# Mutational analysis of a minibinder against a Paenibacillaceae helix-turn-helix protein

The target was a helix-turn-helix protein from Paenibacillaceae, possibly a single domain of it.

Target sequence: MKSWSEKKKELKSIDPKRMNELEAVAQLVNAIHQRRVELGWTQKELAVKVGLHQESIARIENGGSIPRLDTVFKLALALGMKLSLHGMEEAASASVG

Starting binder sequence: SLLERLKEEYGRLQDKTLALVDYVPDKFQANFVYLMNSFVDSLGSVALEDVEEREKVVRIFIEAMKNLYERVKAKLAEIKAAQ

All structures and binding outcomes were computational predictions, and none was measured.

(1) Evaluation of p.Asp22Pro, p.Gln29Lys and p.Asn67Val together suggested far poorer binding than for the starting design, which remained the current lead. Binder Asp22 and Gln29 had both packed against target Leu11 and hydrogen-bonded to the backbone of target Lys12, whereas binder Asn67 had only grazed the target. The variant could not be placed reliably. Disruption of the hydrogen bonds was a plausible cause, although no single mutation could be blamed.

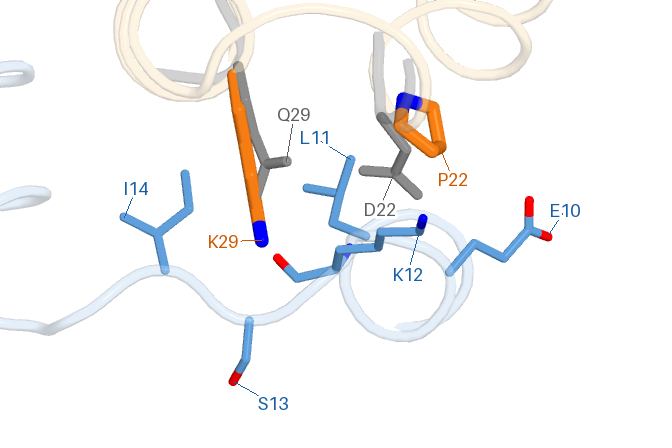
Mutations p.Gln29Lys and p.Asp22Pro on the earlier pose near target Leu11 and Lys12, with old side chains gray, new ones orange and target residues blue. Dashes in these pictures mark polar contacts in a single prediction; the discussion ignores those that don't recur across predictions.

(2) The mutation p.Met36Asn, in binder helix 2, was predicted to strengthen binding, and this design became the current lead. Like methionine, the shorter, polar asparagine packed against target Trp4. Elsewhere, binder Gln14 gained packing against target Lys7, and binder Asp26 formed a salt bridge with target Lys12. The smaller side chain may have let the surrounding surfaces settle closer together.

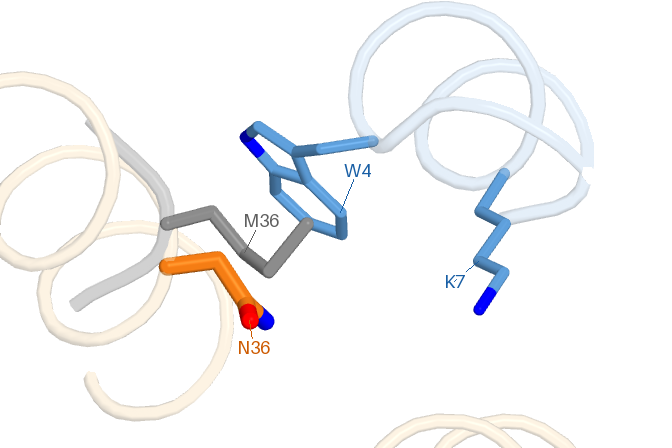
Mutation p.Met36Asn beside target Trp4 and Lys7.

(3) With p.Gln14Ile and p.Asp26Tyr, the design ended up with far worse predicted binding than the current lead. Binder Gln14 had hydrogen-bonded to target Lys7, and binder Asp26 had formed salt bridges with target Lys12 and Arg18. No dependable complex emerged. Isoleucine lacked a polar side chain and tyrosine a negative charge, so either could have been responsible.

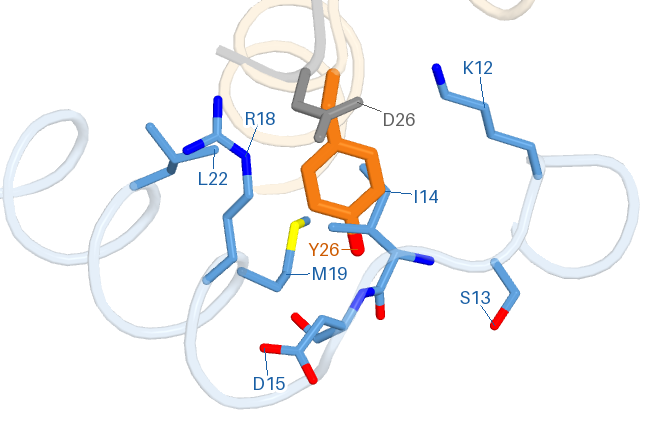
Mutation p.Asp26Tyr on the earlier pose near target Lys12, Ile14 and Arg18.

(4) The variant carrying p.Asp26Ser and p.Asn31Tyr, set against the current lead, was modelled as a much weaker binder. Serine could not retain the salt bridges of binder Asp26, and a bulky ring replaced binder Asn31, which had hydrogen-bonded to the backbone of target Asn62. Because the variant's placement was uncertain, lost charge pairing and crowding both remained conjectures.

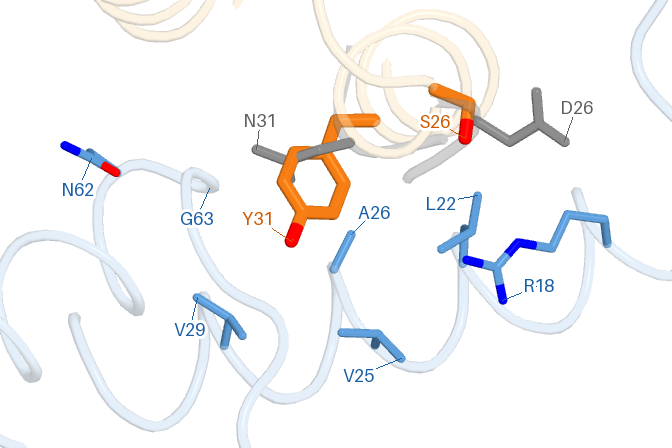
Mutations p.Asn31Tyr and p.Asp26Ser with target Arg18, Ala26 and Asn62.

(5) Predicted affinity following p.Ala30Ile, p.Tyr34Ala and p.Ser38Phe fell far below that of the current lead. Binder Ala30 had rested against target Met19 and Leu22, and binder Tyr34 against target Ala26, Gln27 and Asn30, while binder Ser38 had no consistent partner. No reliable pose was obtained. Removing a large side chain while enlarging its neighbours probably spoiled the fit of this face of helix 2.

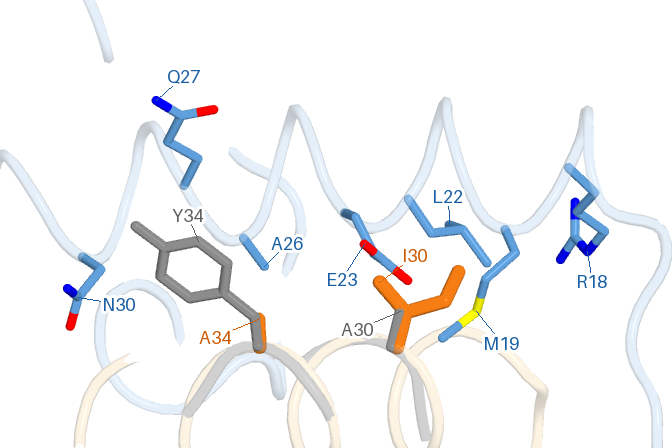
Mutations p.Ala30Ile and p.Tyr34Ala on the earlier pose near target Met19, Leu22 and Ala26.

(6) The computed effect of p.Val21Thr with p.Asn31His on binding was neutral, and the current lead was retained. Binder Thr21 stayed at the fringe of the interface, while His31 exchanged the hydrogen bond to target Asn62 for packing against target Ala26. Binder Leu35 gained contact with target Asn30, but binder Asp22 lost its packing against target Leu11. These changes apparently cancelled out.

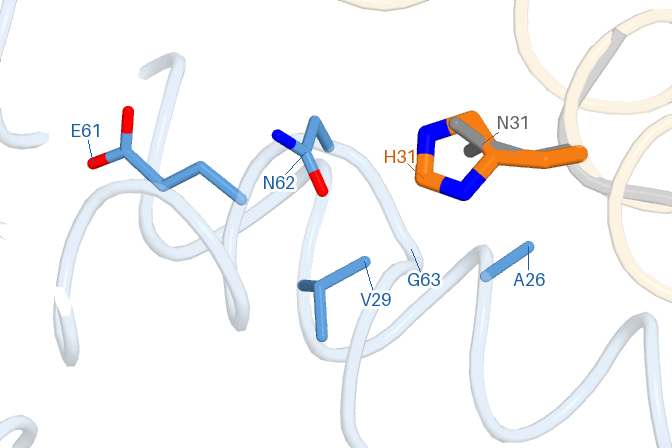
Mutation p.Asn31His with target Ala26, Val29 and Asn62.

(7) Assessment of p.Val21Tyr suggested essentially unchanged binding, and the mutation was not carried forward. Where valine had only brushed target Leu11, tyrosine packed against it and hydrogen-bonded to the backbone of target Lys12. However, binder Leu18 and Asp22 both lost their packing against target Leu11. Despite some gains elsewhere, the ring seemed mainly to take over surface that its neighbours had already covered.

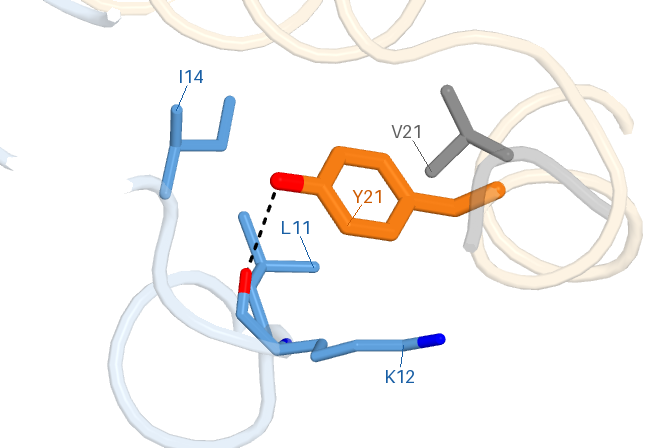
Mutation p.Val21Tyr with target Leu11, Lys12 and Ile14.

(8) What p.Phe28Arg and p.Val33Leu did to predicted binding was weaken it greatly. In the current lead, binder Phe28 lay against target Gly64, and binder Val33 against target Trp4 and Met19. The variant gave no trustworthy arrangement. Arginine may have substituted poorly for a flat aromatic surface, or leucine may have been too long for the space that valine filled.

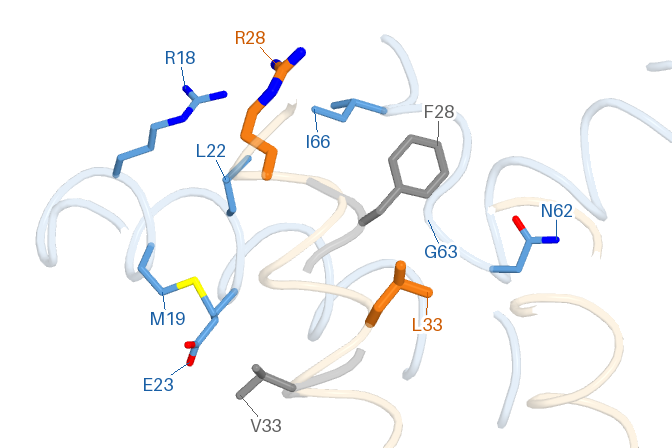
Mutations p.Val33Leu and p.Phe28Arg on the earlier pose near target Met19, Leu22 and Gly63.

(9) As for p.Ala30Leu with p.Ser38Glu, the design was expected to bind far worse than the current lead. Its contacts could not be assigned with confidence. As in design 5, a larger residue replaced the alanine facing target Met19 and Leu22, which suggested limited room there. Both designs also altered binder Ser38, however, so that position could not be excluded.

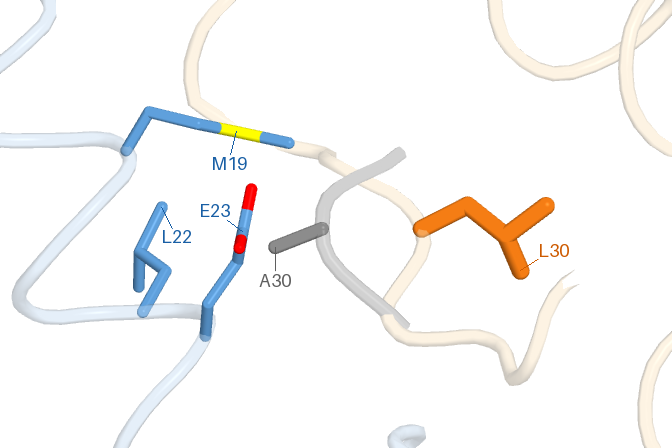
Mutation p.Ala30Leu on the earlier pose near target Met19, Leu22 and Glu23.

(10) The p.Gln14Asp variant was predicted to be a much weaker binder than the current lead. Gln14, in binder helix 1, had both hydrogen-bonded to and packed against target Lys7. Although aspartate might in principle have paired with lysine, no convincing complex formed. This isolated mutation, consistent with design 3, suggested that the position needed glutamine's combination of reach and neutral polarity.

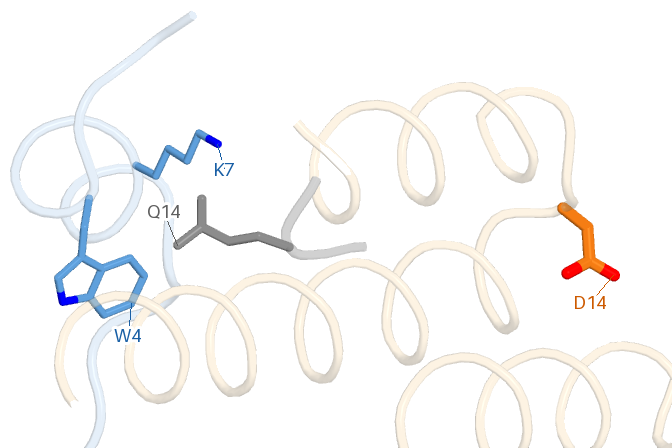
Mutation p.Gln14Asp on the earlier pose near target Trp4 and Lys7.

(11) Modelled affinity after p.Lys27Glu, p.Ala30Tyr and p.Val33Leu decreased sharply relative to the current lead. The charge reversal affected a lysine that had hydrogen-bonded to the backbone of target Gly64, and the other mutations both added bulk facing target Met19. Crowding would have agreed with designs 5, 8 and 9, but the pose was uncertain and the contributions inseparable.

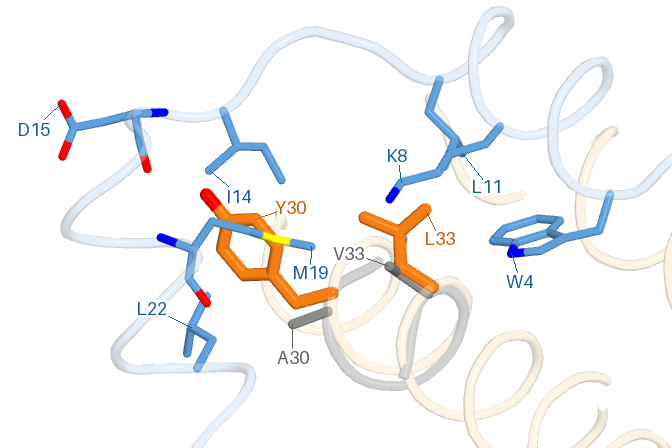
Mutations p.Val33Leu and p.Ala30Tyr on the earlier pose near target Trp4, Met19 and Leu22.

(12) The predicted effect of p.Phe28His with p.Asn36Leu on binding was strongly negative. In the current lead, these binder positions packed against target Gly64 and Trp4, respectively; the variant could not be positioned reliably. Methionine at position 36 had supported a defined complex, so hydrophobicity alone seemed an insufficient explanation. Leucine's branching or the loss of phenylalanine might have mattered more.

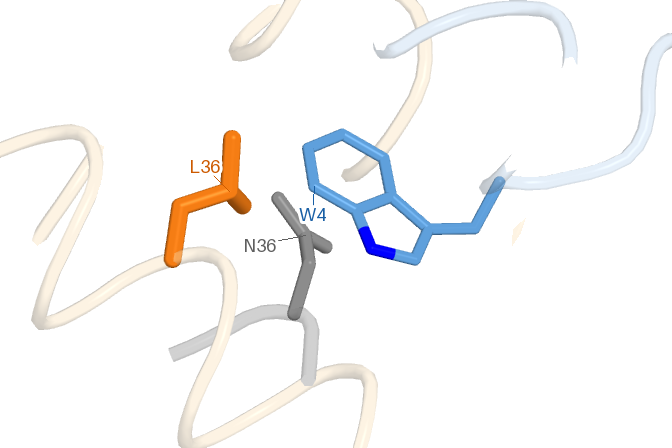
Mutation p.Asn36Leu on the earlier pose beside target Trp4.

(13) Evaluation of p.Asn37Ser, p.Val40Ile and p.Gly44Asn suggested far better binding, and this design became the current lead. Binder Asn37 had hydrogen-bonded to target Trp4, whereas Ser37 packed against target Glu23. Binder Ile40 kept valine's contact with target Trp4, and Asn44, like glycine, had no persistent partner. The pose shifted: binder Asp22 gained hydrogen bonds to target Ser13, binder Val33 reached target Leu22, and binder Asp26 lost its salt bridges. A smaller residue 37 may have permitted the movement, and replacing glycine may have steadied helix 2.

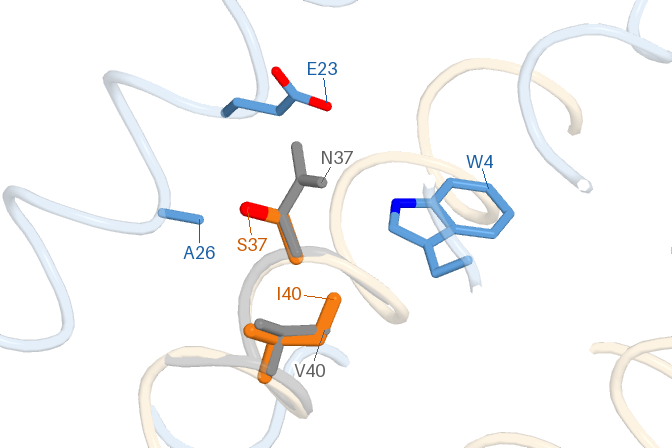
Mutations p.Asn37Ser and p.Val40Ile near target Trp4 and Glu23, with the old binder laid onto the new pose.

(14) The reversion p.Ile40Val left predicted binding much as it was, and the current lead kept isoleucine. Both β-branched residues packed against target Trp4, so the extra carbon appeared dispensable. The gain in design 13 therefore probably arose from binder Ser37, Asn44 or both.

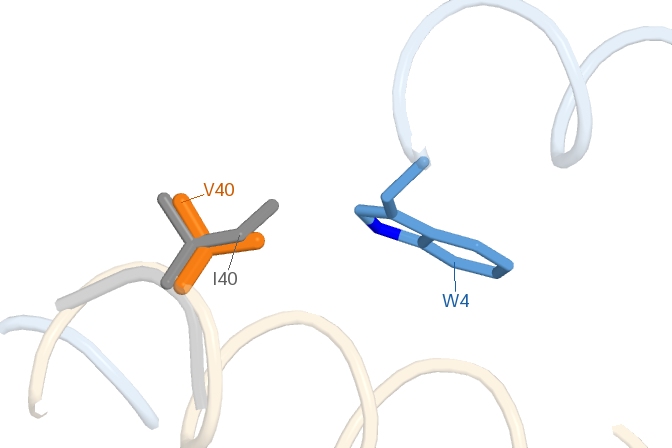
Mutation p.Ile40Val beside target Trp4.

(15) With p.Gly11Asp and p.Ser45His, the design was expected to bind about as well as the current lead, and neither mutation was kept. Binder Gly11 had scarcely reached target Lys7, whereas aspartate formed a salt bridge with it and packed against target Met1. Binder His45 preserved serine's hydrogen bond to target Asn30 and its packing against target Gln34. The new ion pair may only have repaid the cost of shedding water.

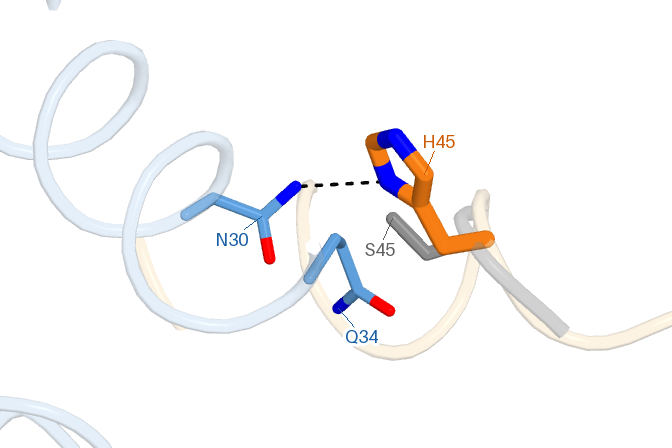
Mutation p.Ser45His with target Asn30 and Gln34.

(16) The variant carrying p.Asp41Ala and p.Ser42Arg was computed to be a stronger binder than the current lead, which it replaced. Binder Ala41 gave up aspartate's contacts with target Gln27, but still packed against target Asn30 and now hydrogen-bonded to it through its own backbone. Binder Ser42 had made only marginal contact, whereas arginine hydrogen-bonded to target Asn30 and the Glu61 backbone and packed against target His33. Its reach plausibly outweighed the lost packing of binder Ala30 against target Leu22, although neither mutation was tested alone.

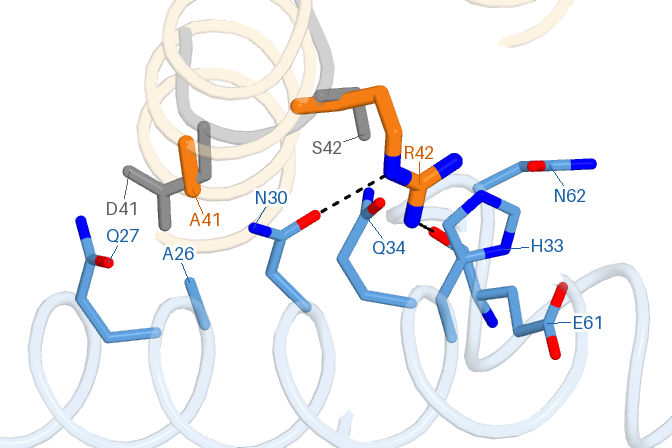
Mutations p.Asp41Ala and p.Ser42Arg with target Gln27, Asn30, His33 and Glu61.

(17) Predicted affinity following p.Leu18Glu, p.Leu35Met and p.Arg42Lys dropped far below that of the current lead. Binder Leu18 had packed against target Lys7, Glu10 and Leu11; glutamate instead paired with Lys7 but lay near the like charge of Glu10. Binder Gln14 and Asp22 also lost hydrogen bonds to target Lys7 and Lys12, respectively. Binder Lys42 hydrogen-bonded to target His33 but lacked arginine's bonds to Asn30 and Glu61, while binder Met35 kept leucine's contact with target Gly63. Positions 18 and 42 thus seemed the likelier causes.

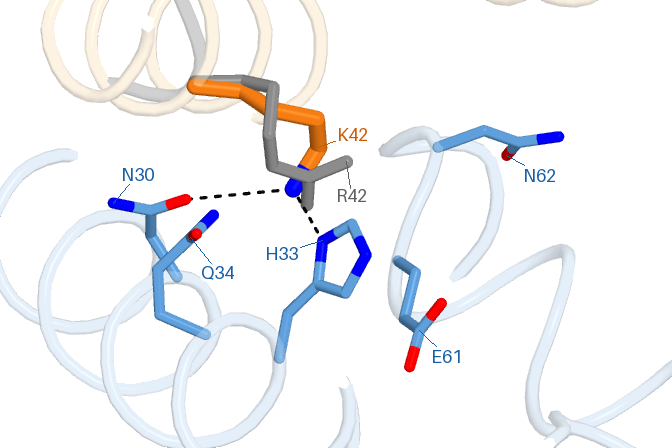
Mutation p.Arg42Lys with target Asn30, His33 and Glu61.

(18) The modelled effect of p.Lys7Leu with p.Ser37Ala on binding was neutral, leaving the current lead in place. Binder Leu7 only grazed target Met1, where the lysine had made no lasting contact. Binder Ala37 packed against target Glu23 as serine had, suggesting that small size mattered more there than the hydroxyl group.

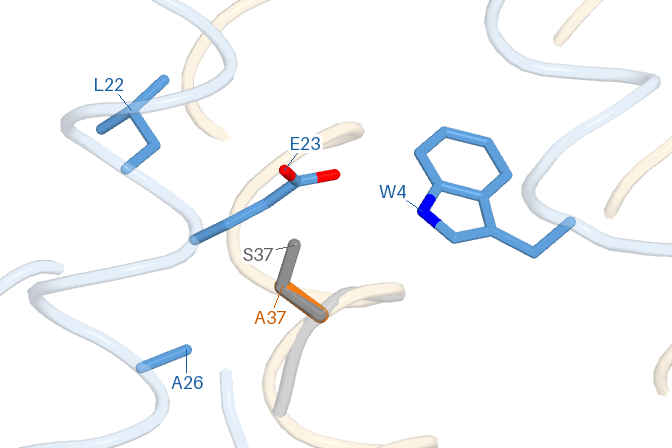
Mutation p.Ser37Ala with target Trp4, Leu22 and Glu23.

(19) Assessment of p.Ser37Gly with p.Ala41Pro suggested far poorer binding than for the current lead. Binder Gly37 no longer packed against target Glu23, and binder Pro41 made no stable contact. Binder Ile40 also lost target Trp4, and binder Arg42 and Ser45 lost their hydrogen bonds to target Asn30. Flexible glycine and proline, which lacks a backbone amide hydrogen, were both poor helix formers, so distortion of helix 2 was a likely explanation.

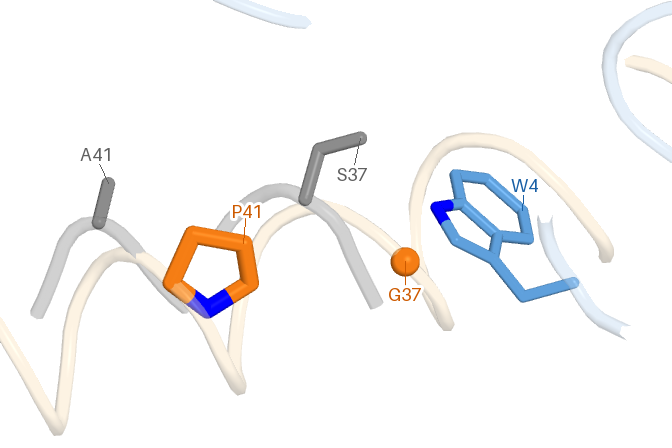
Mutations p.Ala41Pro and p.Ser37Gly with target Trp4, the old binder laid onto the new pose.

Design 16 was the best overall, with a confidently modelled interface and far better predicted binding than the starting design. It carried p.Met36Asn, p.Asn37Ser, p.Val40Ile, p.Asp41Ala, p.Ser42Arg and p.Gly44Asn.

Final binder sequence: SLLERLKEEYGRLQDKTLALVDYVPDKFQANFVYLNSSFIARLNSVALEDVEEREKVVRIFIEAMKNLYERVKAKLAEIKAAQ

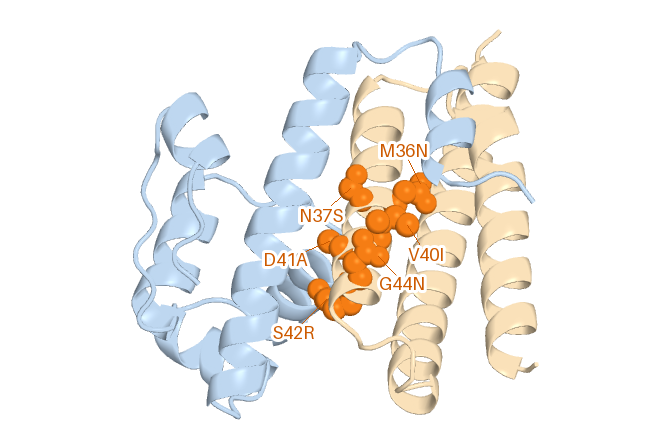
The final complex, with the target pale blue, the binder pale orange and side chains differing from the start as orange spheres.

On binder helix 1 and the following loop, the predictions favored a long, neutral, polar Gln14 and an acidic Asp15 against target Lys7, a hydrophobic Leu18 over target Leu11, and Asp22 hydrogen-bonding to target Lys12 and Ser13. On binder helix 2, they favored Phe32, a compact Asn36 and either isoleucine or valine at position 40 around target Trp4. Binder Val33 covered target Met19 and Leu22, and the aromatic Tyr34 lay between target Val25 and Ala26 and the target loop from Gly63 to Pro67. A small serine or alanine at binder position 37 suited target Glu23, while binder Ala41, a long Arg42 and a hydrogen-bonding serine or histidine at position 45 engaged target Asn30.

The predictions disfavored aspartate at binder position 14. On the less direct evidence of combined mutations, they also argued against added bulk at positions 30 and 33, replacement of Phe28, negative charge at 18, lysine at 42, and glycine or proline within the contact face of helix 2.